Scientist: The target is a putative pre-16S rRNA nuclease from Clostridia: MRILGLDIGEKRIGIALSDPLGWTAQSLKTLERRGIKSDLMEIIKIINEHNIEKIVVGLPKNMNGSLGPASEKVMRFCEKLKEKTDKEIVFEDERLTTMQAERILIDADMSRKKRKGVIDSVAATFILQSYLDRNRKI

The starting design is a 94-residue minibinder: MEEVKKFVKKLKKELKKEGIYPLDHVGERGDIGLAFNFVKKDKDGNFVPVSIGAAFIKDGKLYFSEFEEDLPEEVSFKDFPEIVKENFKKVLKR

Modelled complex:
Amino acid sequence: MRILGLDIGEKRIGIALSDPLGWTAQSLKTLERRGIKSDLMEIIKIINEHNIEKIVVGLPKNMNGSLGPASEKVMRFCEKLKEKTDKEIVFEDERLTTMQAERILIDADMSRKKRKGVIDSVAATFILQSYLDRNRKI
Amino acid sequence: MEEVKKFVKKLKKELKKEGIYPLDHVGERGDIGLAFNFVKKDKDGNFVPVSIGAAFIKDGKLYFSEFEEDLPEEVSFKDFPEIVKENFKKVLKR
Repeated sequence: MRILGLDIGEKRIGIALSDPLGWTAQSLKTLERRGIKSDLMEIIKIINEHNIEKIVVGLPKNMNGSLGPASEKVMRFCEKLKEKTDKEIVFEDERLTTMQAERILIDADMSRKKRKGVIDSVAATFILQSYLDRNRKI
Repeated sequence: MEEVKKFVKKLKKELKKEGIYPLDHVGERGDIGLAFNFVKKDKDGNFVPVSIGAAFIKDGKLYFSEFEEDLPEEVSFKDFPEIVKENFKKVLKR
């Protein structure tokens, strides 16, 4: 059983995949968005190719915890995705994963400028890893 | 626990010299997941991640999955920094 992680952005979708044991997450690819229909078709292809059983989607809440326009766009995308697949979709709060990633890179003495780009690029992997860590049975 | 945390700290320091920054996540039971990525810019200037592999530390043992489709396999703590560096070189050649 495999678990897919998604970071749905405005121009790109970050995609991560769990190992077969569900212990670790790795980056799979970054998808350039070309429109909702095309984007959904690509995700469905990945779901079928990797026998995905569950999809974890990052939810970009405002710093105060409220839902904003970015979160609404992500949820709308997922409503369309639910029309195309019967796989369970769960949301992961991006605030915790972003804080964790920031802390790690500060401890590695990475410059503030570089940290932002790196965190954005690996967001899907961090989202999925956070989920795996909290929900792993063994 | 304390020994595993010391190992992860030393690993991060050693890999930093190569430009590799492990993303570690500590589980509720003390297990540690590590994602090894190198981040490059594509032709449009966007940062994109390239996986070097992932590790999991559980019950005092270290497991490594080189590619996303691979089962995690037990590896030596002592040999592990070199295993990551060698996989990084392999990934750079692809």

What is the site like?

Colleague: On the target, it runs from a loop and strand around Trp23 and Gln26 across helices bearing Val118 and Phe126, out to Arg136. The structures and binding outcomes here are predictions, with no measured affinities behind them.

Scientist: What happens with p.Phe47Tyr and p.Phe67Glu in the binder?

Colleague: Phe47, on strand 3, rests on target Gly117, while loop residue Phe67 grazes target Gln26. Computed binding goes up, making this mutant the current lead. Tyr47 lies against target Lys113 and Lys114, and Glu67 stays peripheral. A polar ring may suit those lysines, though the two mutations aren't separated here.

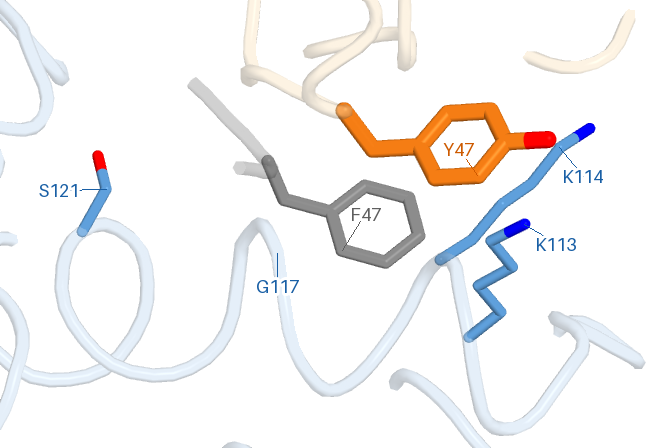
The p.Phe47Tyr mutation near target Lys113, Lys114 and Gly117, with the old side chain gray, the new orange and target residues blue. Each close-up shows one of several predicted models, with close polar atoms joined by dashes; some don't hold up in repeat predictions, and the text doesn't count them.

Scientist: And p.Asp31Gln with p.Phe56Tyr?

Colleague: Asp31 forms a salt bridge with target Arg136, and Phe56 sits against target Trp23, Thr24 and Arg136. The mutant comes out far behind in the prediction. Tyr56 keeps those neighbors, but neutral Gln31 loses the bridge, a plausible cost alongside the added hydroxyl.

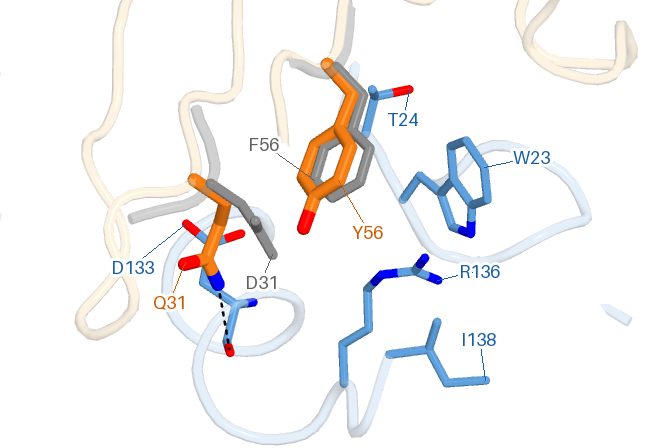
The p.Asp31Gln and p.Phe56Tyr mutations near target Trp23, Thr24 and Arg136.

Scientist: What about p.His25Arg?

Colleague: His25, on strand 1, touches target Phe126, Gln129, Ser130 and Asp133. Computed binding goes down. Arginine adds hydrogen bonds to target Gln100 and Ser130 and a salt bridge to Asp133, so contacts alone don't explain the loss.

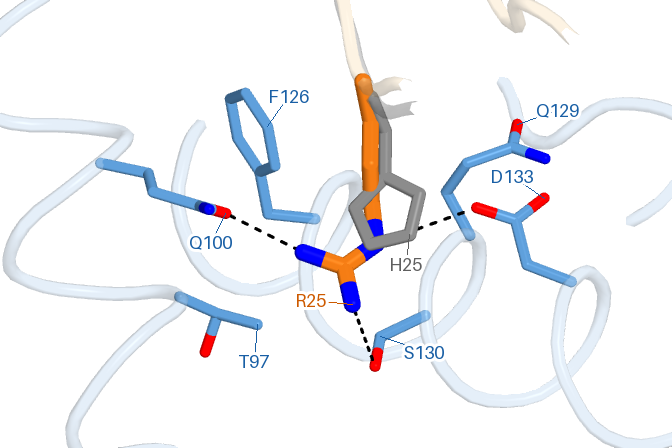
The p.His25Arg mutation near target Gln100, Ser130 and Asp133.

Scientist: How do p.Tyr47Gln and p.Phe56Glu fare?

Colleague: Tyr47 meets the target's lysine pair, and Phe56 its Trp23 patch. Computed binding drops sharply, and the binder can't be placed reliably. Removing both rings probably sacrifices too much packing.

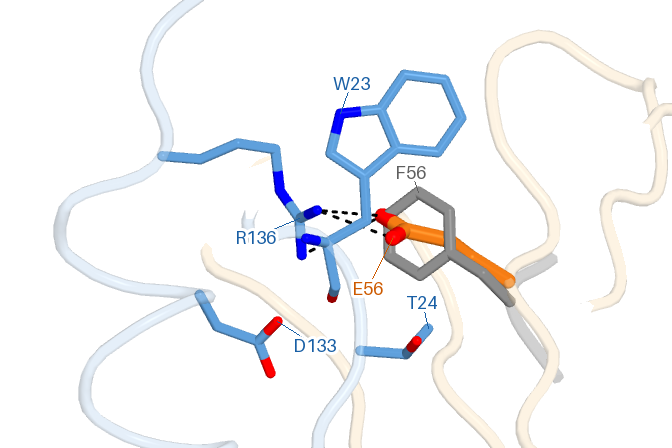
The p.Phe56Glu mutation near target Trp23, Thr24 and Arg136.

Scientist: And p.Val39Glu with p.Pro49Tyr?

Colleague: Val39, on strand 2, contacts target Met110, Lys114 and Val118. Pro49, on strand 3, contacts target Val118 and Ser121. This pair falls far behind in the prediction. Glu39 bridges to Lys114 but loses its hydrophobic partners, while Tyr49 meets target Val118 and Val122. Charge or bulk may fit this nonpolar patch poorly.

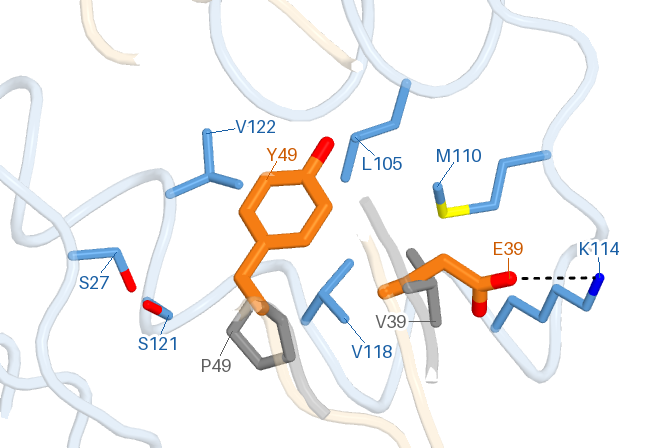
The p.Val39Glu and p.Pro49Tyr mutations near target Lys114, Val118 and Val122.

Scientist: What do p.Ser65Asp and p.Leu71Arg do?

Colleague: Ser65, on strand 4, hydrogen-bonds to target Gln26, and loop residue Leu71 covers target Pro20 and Leu21. Computed binding goes down steeply. The binder shifts, with Asp65 pairing with target Arg2 and Arg71 finding no stable partner. The new salt bridge apparently can't replace what is lost.

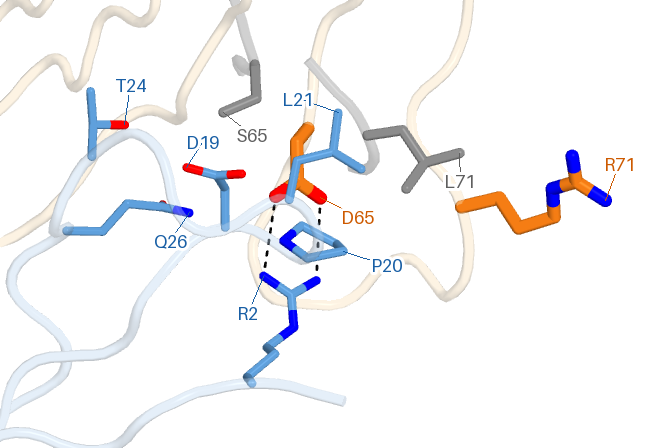
The p.Ser65Asp and p.Leu71Arg mutations near target Arg2, Pro20, Leu21 and Gln26.

Scientist: How about p.Lys16Arg with p.Asp31Glu?

Colleague: Lys16, on helix 1, bonds to the backbone of target Asp107 and pairs with Asp109, while Asp31 pairs with target Arg136. The prediction puts this mutant far behind. Glu31 keeps its bridge, but Arg16 only leans on target Ala108, so its lost polar contacts may contribute.

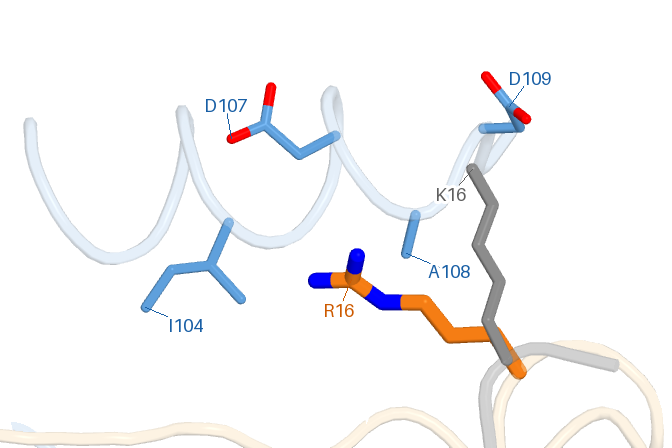
The p.Lys16Arg mutation near target Asp107, Ala108 and Asp109.

Scientist: And p.Pro49Ala?

Colleague: Pro49 sits against target Val118 and Ser121. The mutant comes out ahead in the prediction and becomes the current lead. Ala49 keeps the Val118 contact. Alanine stays small and restores the backbone NH that proline lacks, which may suit a strand better.

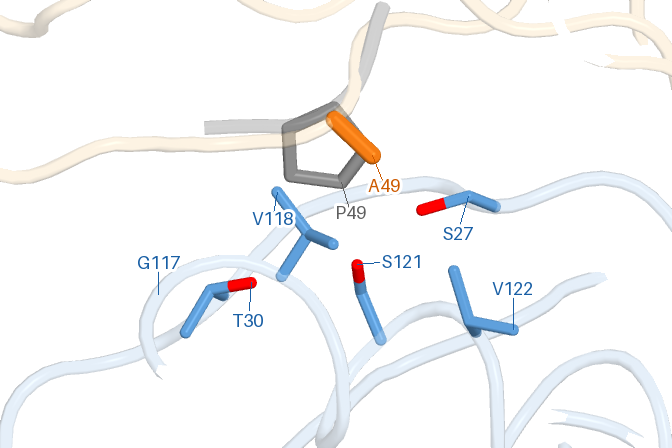
The p.Pro49Ala mutation near target Val118 and Ser121.

Scientist: What does p.Asp31Glu do alone?

Colleague: Asp31, on strand 2, still pairs with target Arg136. Computed binding goes down, and Glu31 hardly meets that arginine. Since glutamate keeps the bridge in the earlier double mutant, the longer acid can reach, but perhaps sits less comfortably.

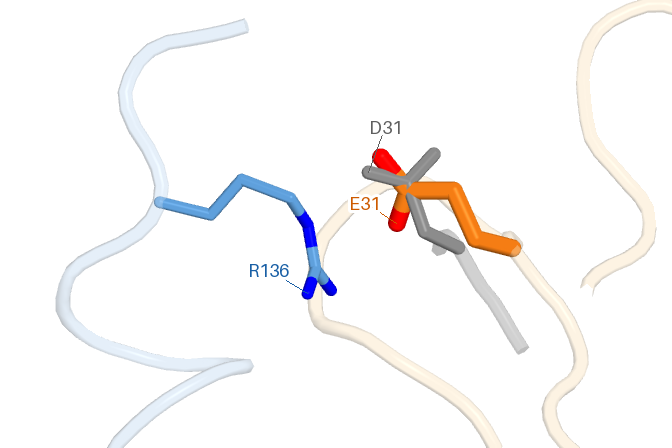
The p.Asp31Glu mutation near target Arg136.

Scientist: What about p.Tyr47Gln with p.Glu69Asn?

Colleague: Tyr47 lies along target Lys113 and Lys114. Loop residue Glu69 pairs with target Arg2 and hydrogen-bonds to His50. This mutant comes out behind in the prediction. Gln47 retains only Lys114, while Asn69 makes a backbone hydrogen bond with Arg2 and touches target Leu17, Ser18 and Asp19. Losing either the ring or the salt bridge could be responsible.

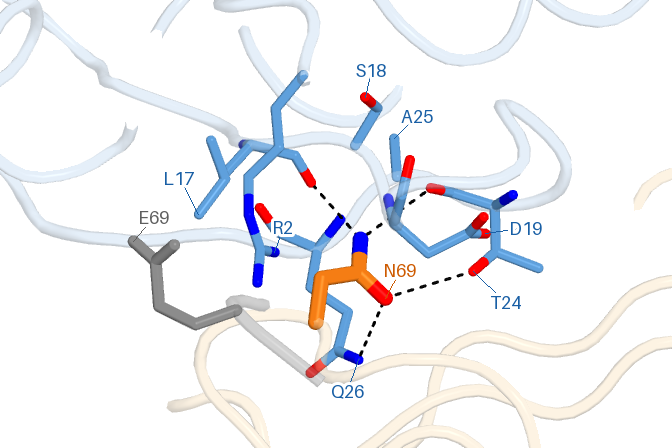
The p.Glu69Asn mutation near target Arg2, Leu17 and Asp19, with the old binder overlaid on the new pose.

Scientist: And p.Tyr47Phe with p.Ala49Pro?

Colleague: Tyr47 contacts the target lysines, and Ala49 target Val118. With both starting residues restored, computed binding falls sharply and no reliable placement emerges. Only Glu67 now differs from the start, so it seems insufficient by itself.

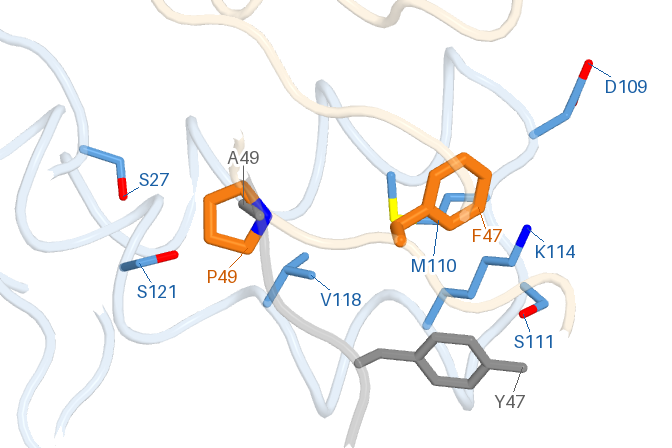
The p.Tyr47Phe and p.Ala49Pro mutations near target Lys114 and Val118, with the mutant overlaid on the earlier pose.

Scientist: How do p.Glu67Leu and p.Glu69Lys fare?

Colleague: Glu67 only brushes target Gln26, while Glu69 engages target Arg2 and His50. Computed binding is about level, so the current lead stays. Lys69 loses the salt bridge, but Leu67 settles against target Leu17, Gln26 and Leu28, which may compensate.

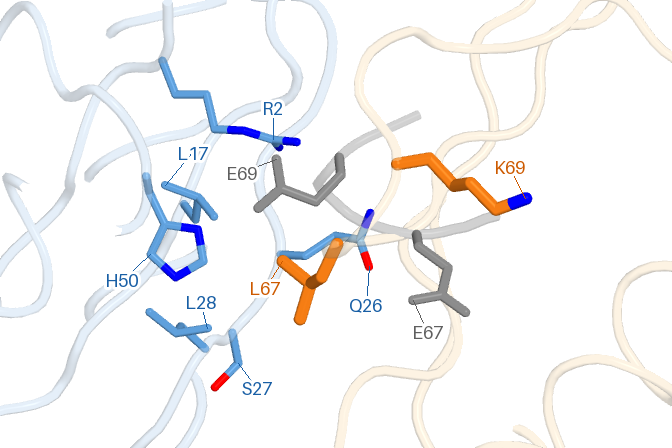
The p.Glu67Leu and p.Glu69Lys mutations near target Arg2, Leu17, Leu28 and His50.

Scientist: And p.Gly33Ser?

Colleague: Gly33, on strand 2, scarcely reaches target Gln129. The prediction is essentially unchanged, and the mutation isn't kept. Ser33 hydrogen-bonds to Gln129, perhaps merely replacing bonds to water.

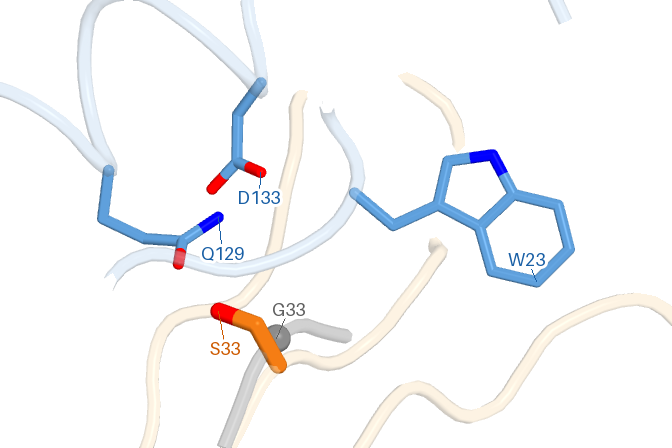
The p.Gly33Ser mutation near target Gln129.

Scientist: What about p.His25Gln with p.Glu68Pro?

Colleague: His25 lies against the target's Phe126 helix and hydrogen-bonds to Asp133. Loop residue Glu68 touches target Leu17 and makes a backbone hydrogen bond with Arg2. Computed binding goes up, and both mutations join the current lead. Gln25 bonds to the Phe126 backbone, while Pro68 rests on target Leu17, Gln26 and Leu28. Either the neutral hydrogen bond or the broader loop packing could help.

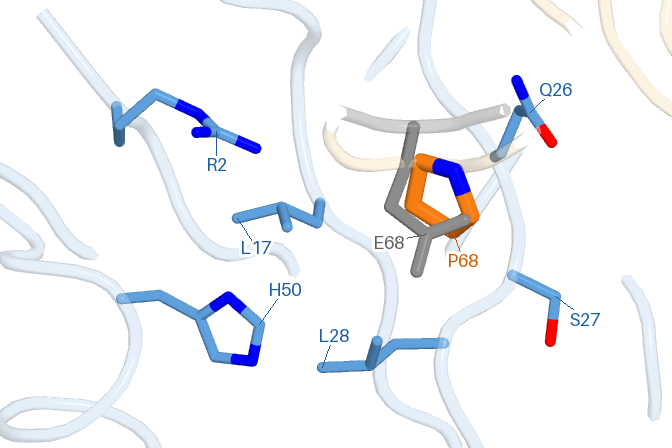
The p.Glu68Pro mutation near target Leu17, Gln26 and Leu28.

Scientist: What do p.Asp24Pro and p.Ala35Tyr do?

Colleague: Asp24, on strand 1, grazes target Ile104, and Ala35, on strand 2, grazes target Thr125. The mutant lands far behind in the prediction. Pro24 stays marginal, while Tyr35 meets Thr125 and hydrogen-bonds to target Gln129. Proline may disturb the strand, or tyrosine may crowd the interface.

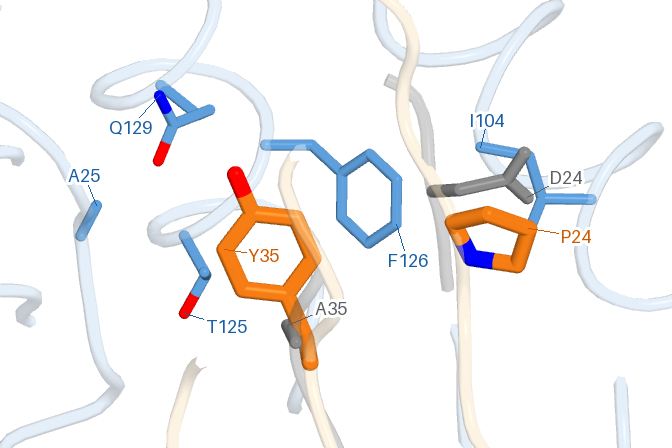
The p.Asp24Pro and p.Ala35Tyr mutations near target Ile104, Thr125 and Gln129.

Scientist: And p.Pro72Met?

Colleague: Loop residue Pro72 nestles against target Asp19, Leu21 and Trp23. Computed binding goes down a long way. Both Met72 and its binder neighbor Leu71 lose Leu21, suggesting that proline's rigid ring holds this loop in place.

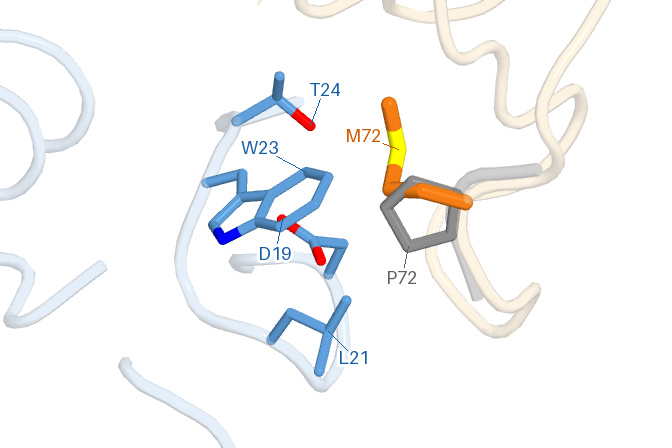
The p.Pro72Met mutation near target Asp19, Leu21 and Trp23.

Scientist: How about p.Asp24Trp?

Colleague: Asp24 has just that glancing contact with target Ile104. The prediction leaves this mutant far behind. Trp24 gains nothing, and binder Lys16, Gln25 and Ala49 lose contacts. Local contacts don't explain it, though both replacements at position 24 remove a negative charge.

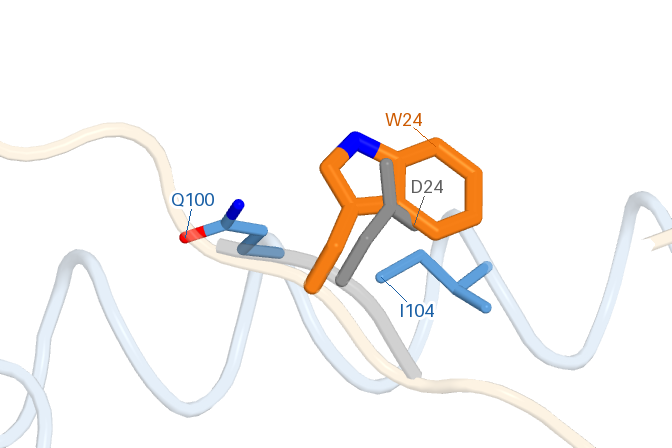
The p.Asp24Trp mutation near target Gln100 and Ile104.

Scientist: And p.Pro68Ser?

Colleague: Pro68 covers target Leu17, Gln26 and Leu28. Computed binding holds about steady, and proline stays. Ser68 keeps Leu17 and hydrogen-bonds to target Arg2, apparently an even trade, so the earlier gain may not depend on proline specifically.

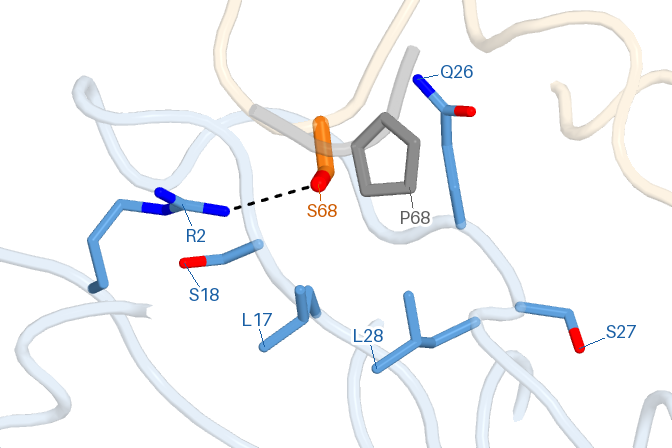
The p.Pro68Ser mutation near target Arg2, Leu17 and Leu28.

Scientist: Which design is best overall?

Colleague: The one carrying p.His25Gln, p.Phe47Tyr, p.Pro49Ala, p.Phe67Glu and p.Glu68Pro. It comes out far ahead of the start in the prediction, with a confidently modelled interface: MEEVKKFVKKLKKELKKEGIYPLDQVGERGDIGLAFNFVKKDKDGNYVAVSIGAAFIKDGKLYFSEEPEDLPEEVSFKDFPEIVKENFKKVLKR

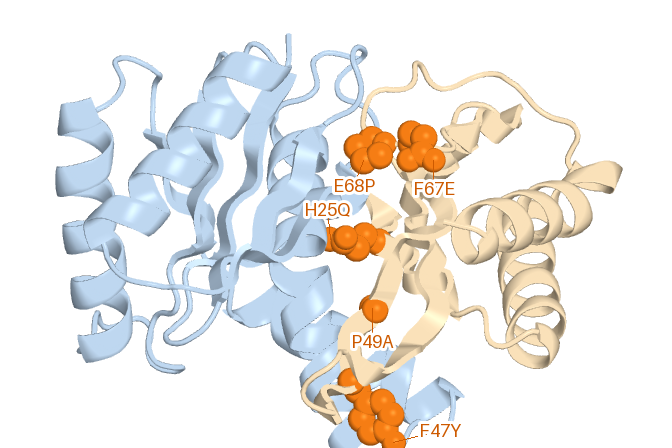
The final complex, with the target pale blue, the binder pale orange and side chains that differ from the start as orange spheres.

Scientist: So what does this target want from a binder?

Colleague: The predictions favor snug nonpolar packing in two areas. Binder Phe56, Tyr63, Leu71 and Pro72 cover the target loop around Leu21 and Trp23. Binder Leu23, Val39 and a small Ala49 meet the helices, with Tyr47's ring along the target lysines. Leu23 and Tyr63 are never varied, and several others change only in pairs, so their individual importance is less certain.

Around that packing, the predictions favor Lys16 facing target Asp109, the short acid Asp31 facing target Arg136, Ser65 bonding to target Gln26, and a neutral Gln25 beside target Phe126. Binder positions 33 and 67 to 69 tolerate some change. The predictions argue against replacing Asp24 or Pro72, lengthening Asp31, putting arginine at 25 or proline at 49, and trading hydrophobic contacts for charges, even when a new salt bridge appears.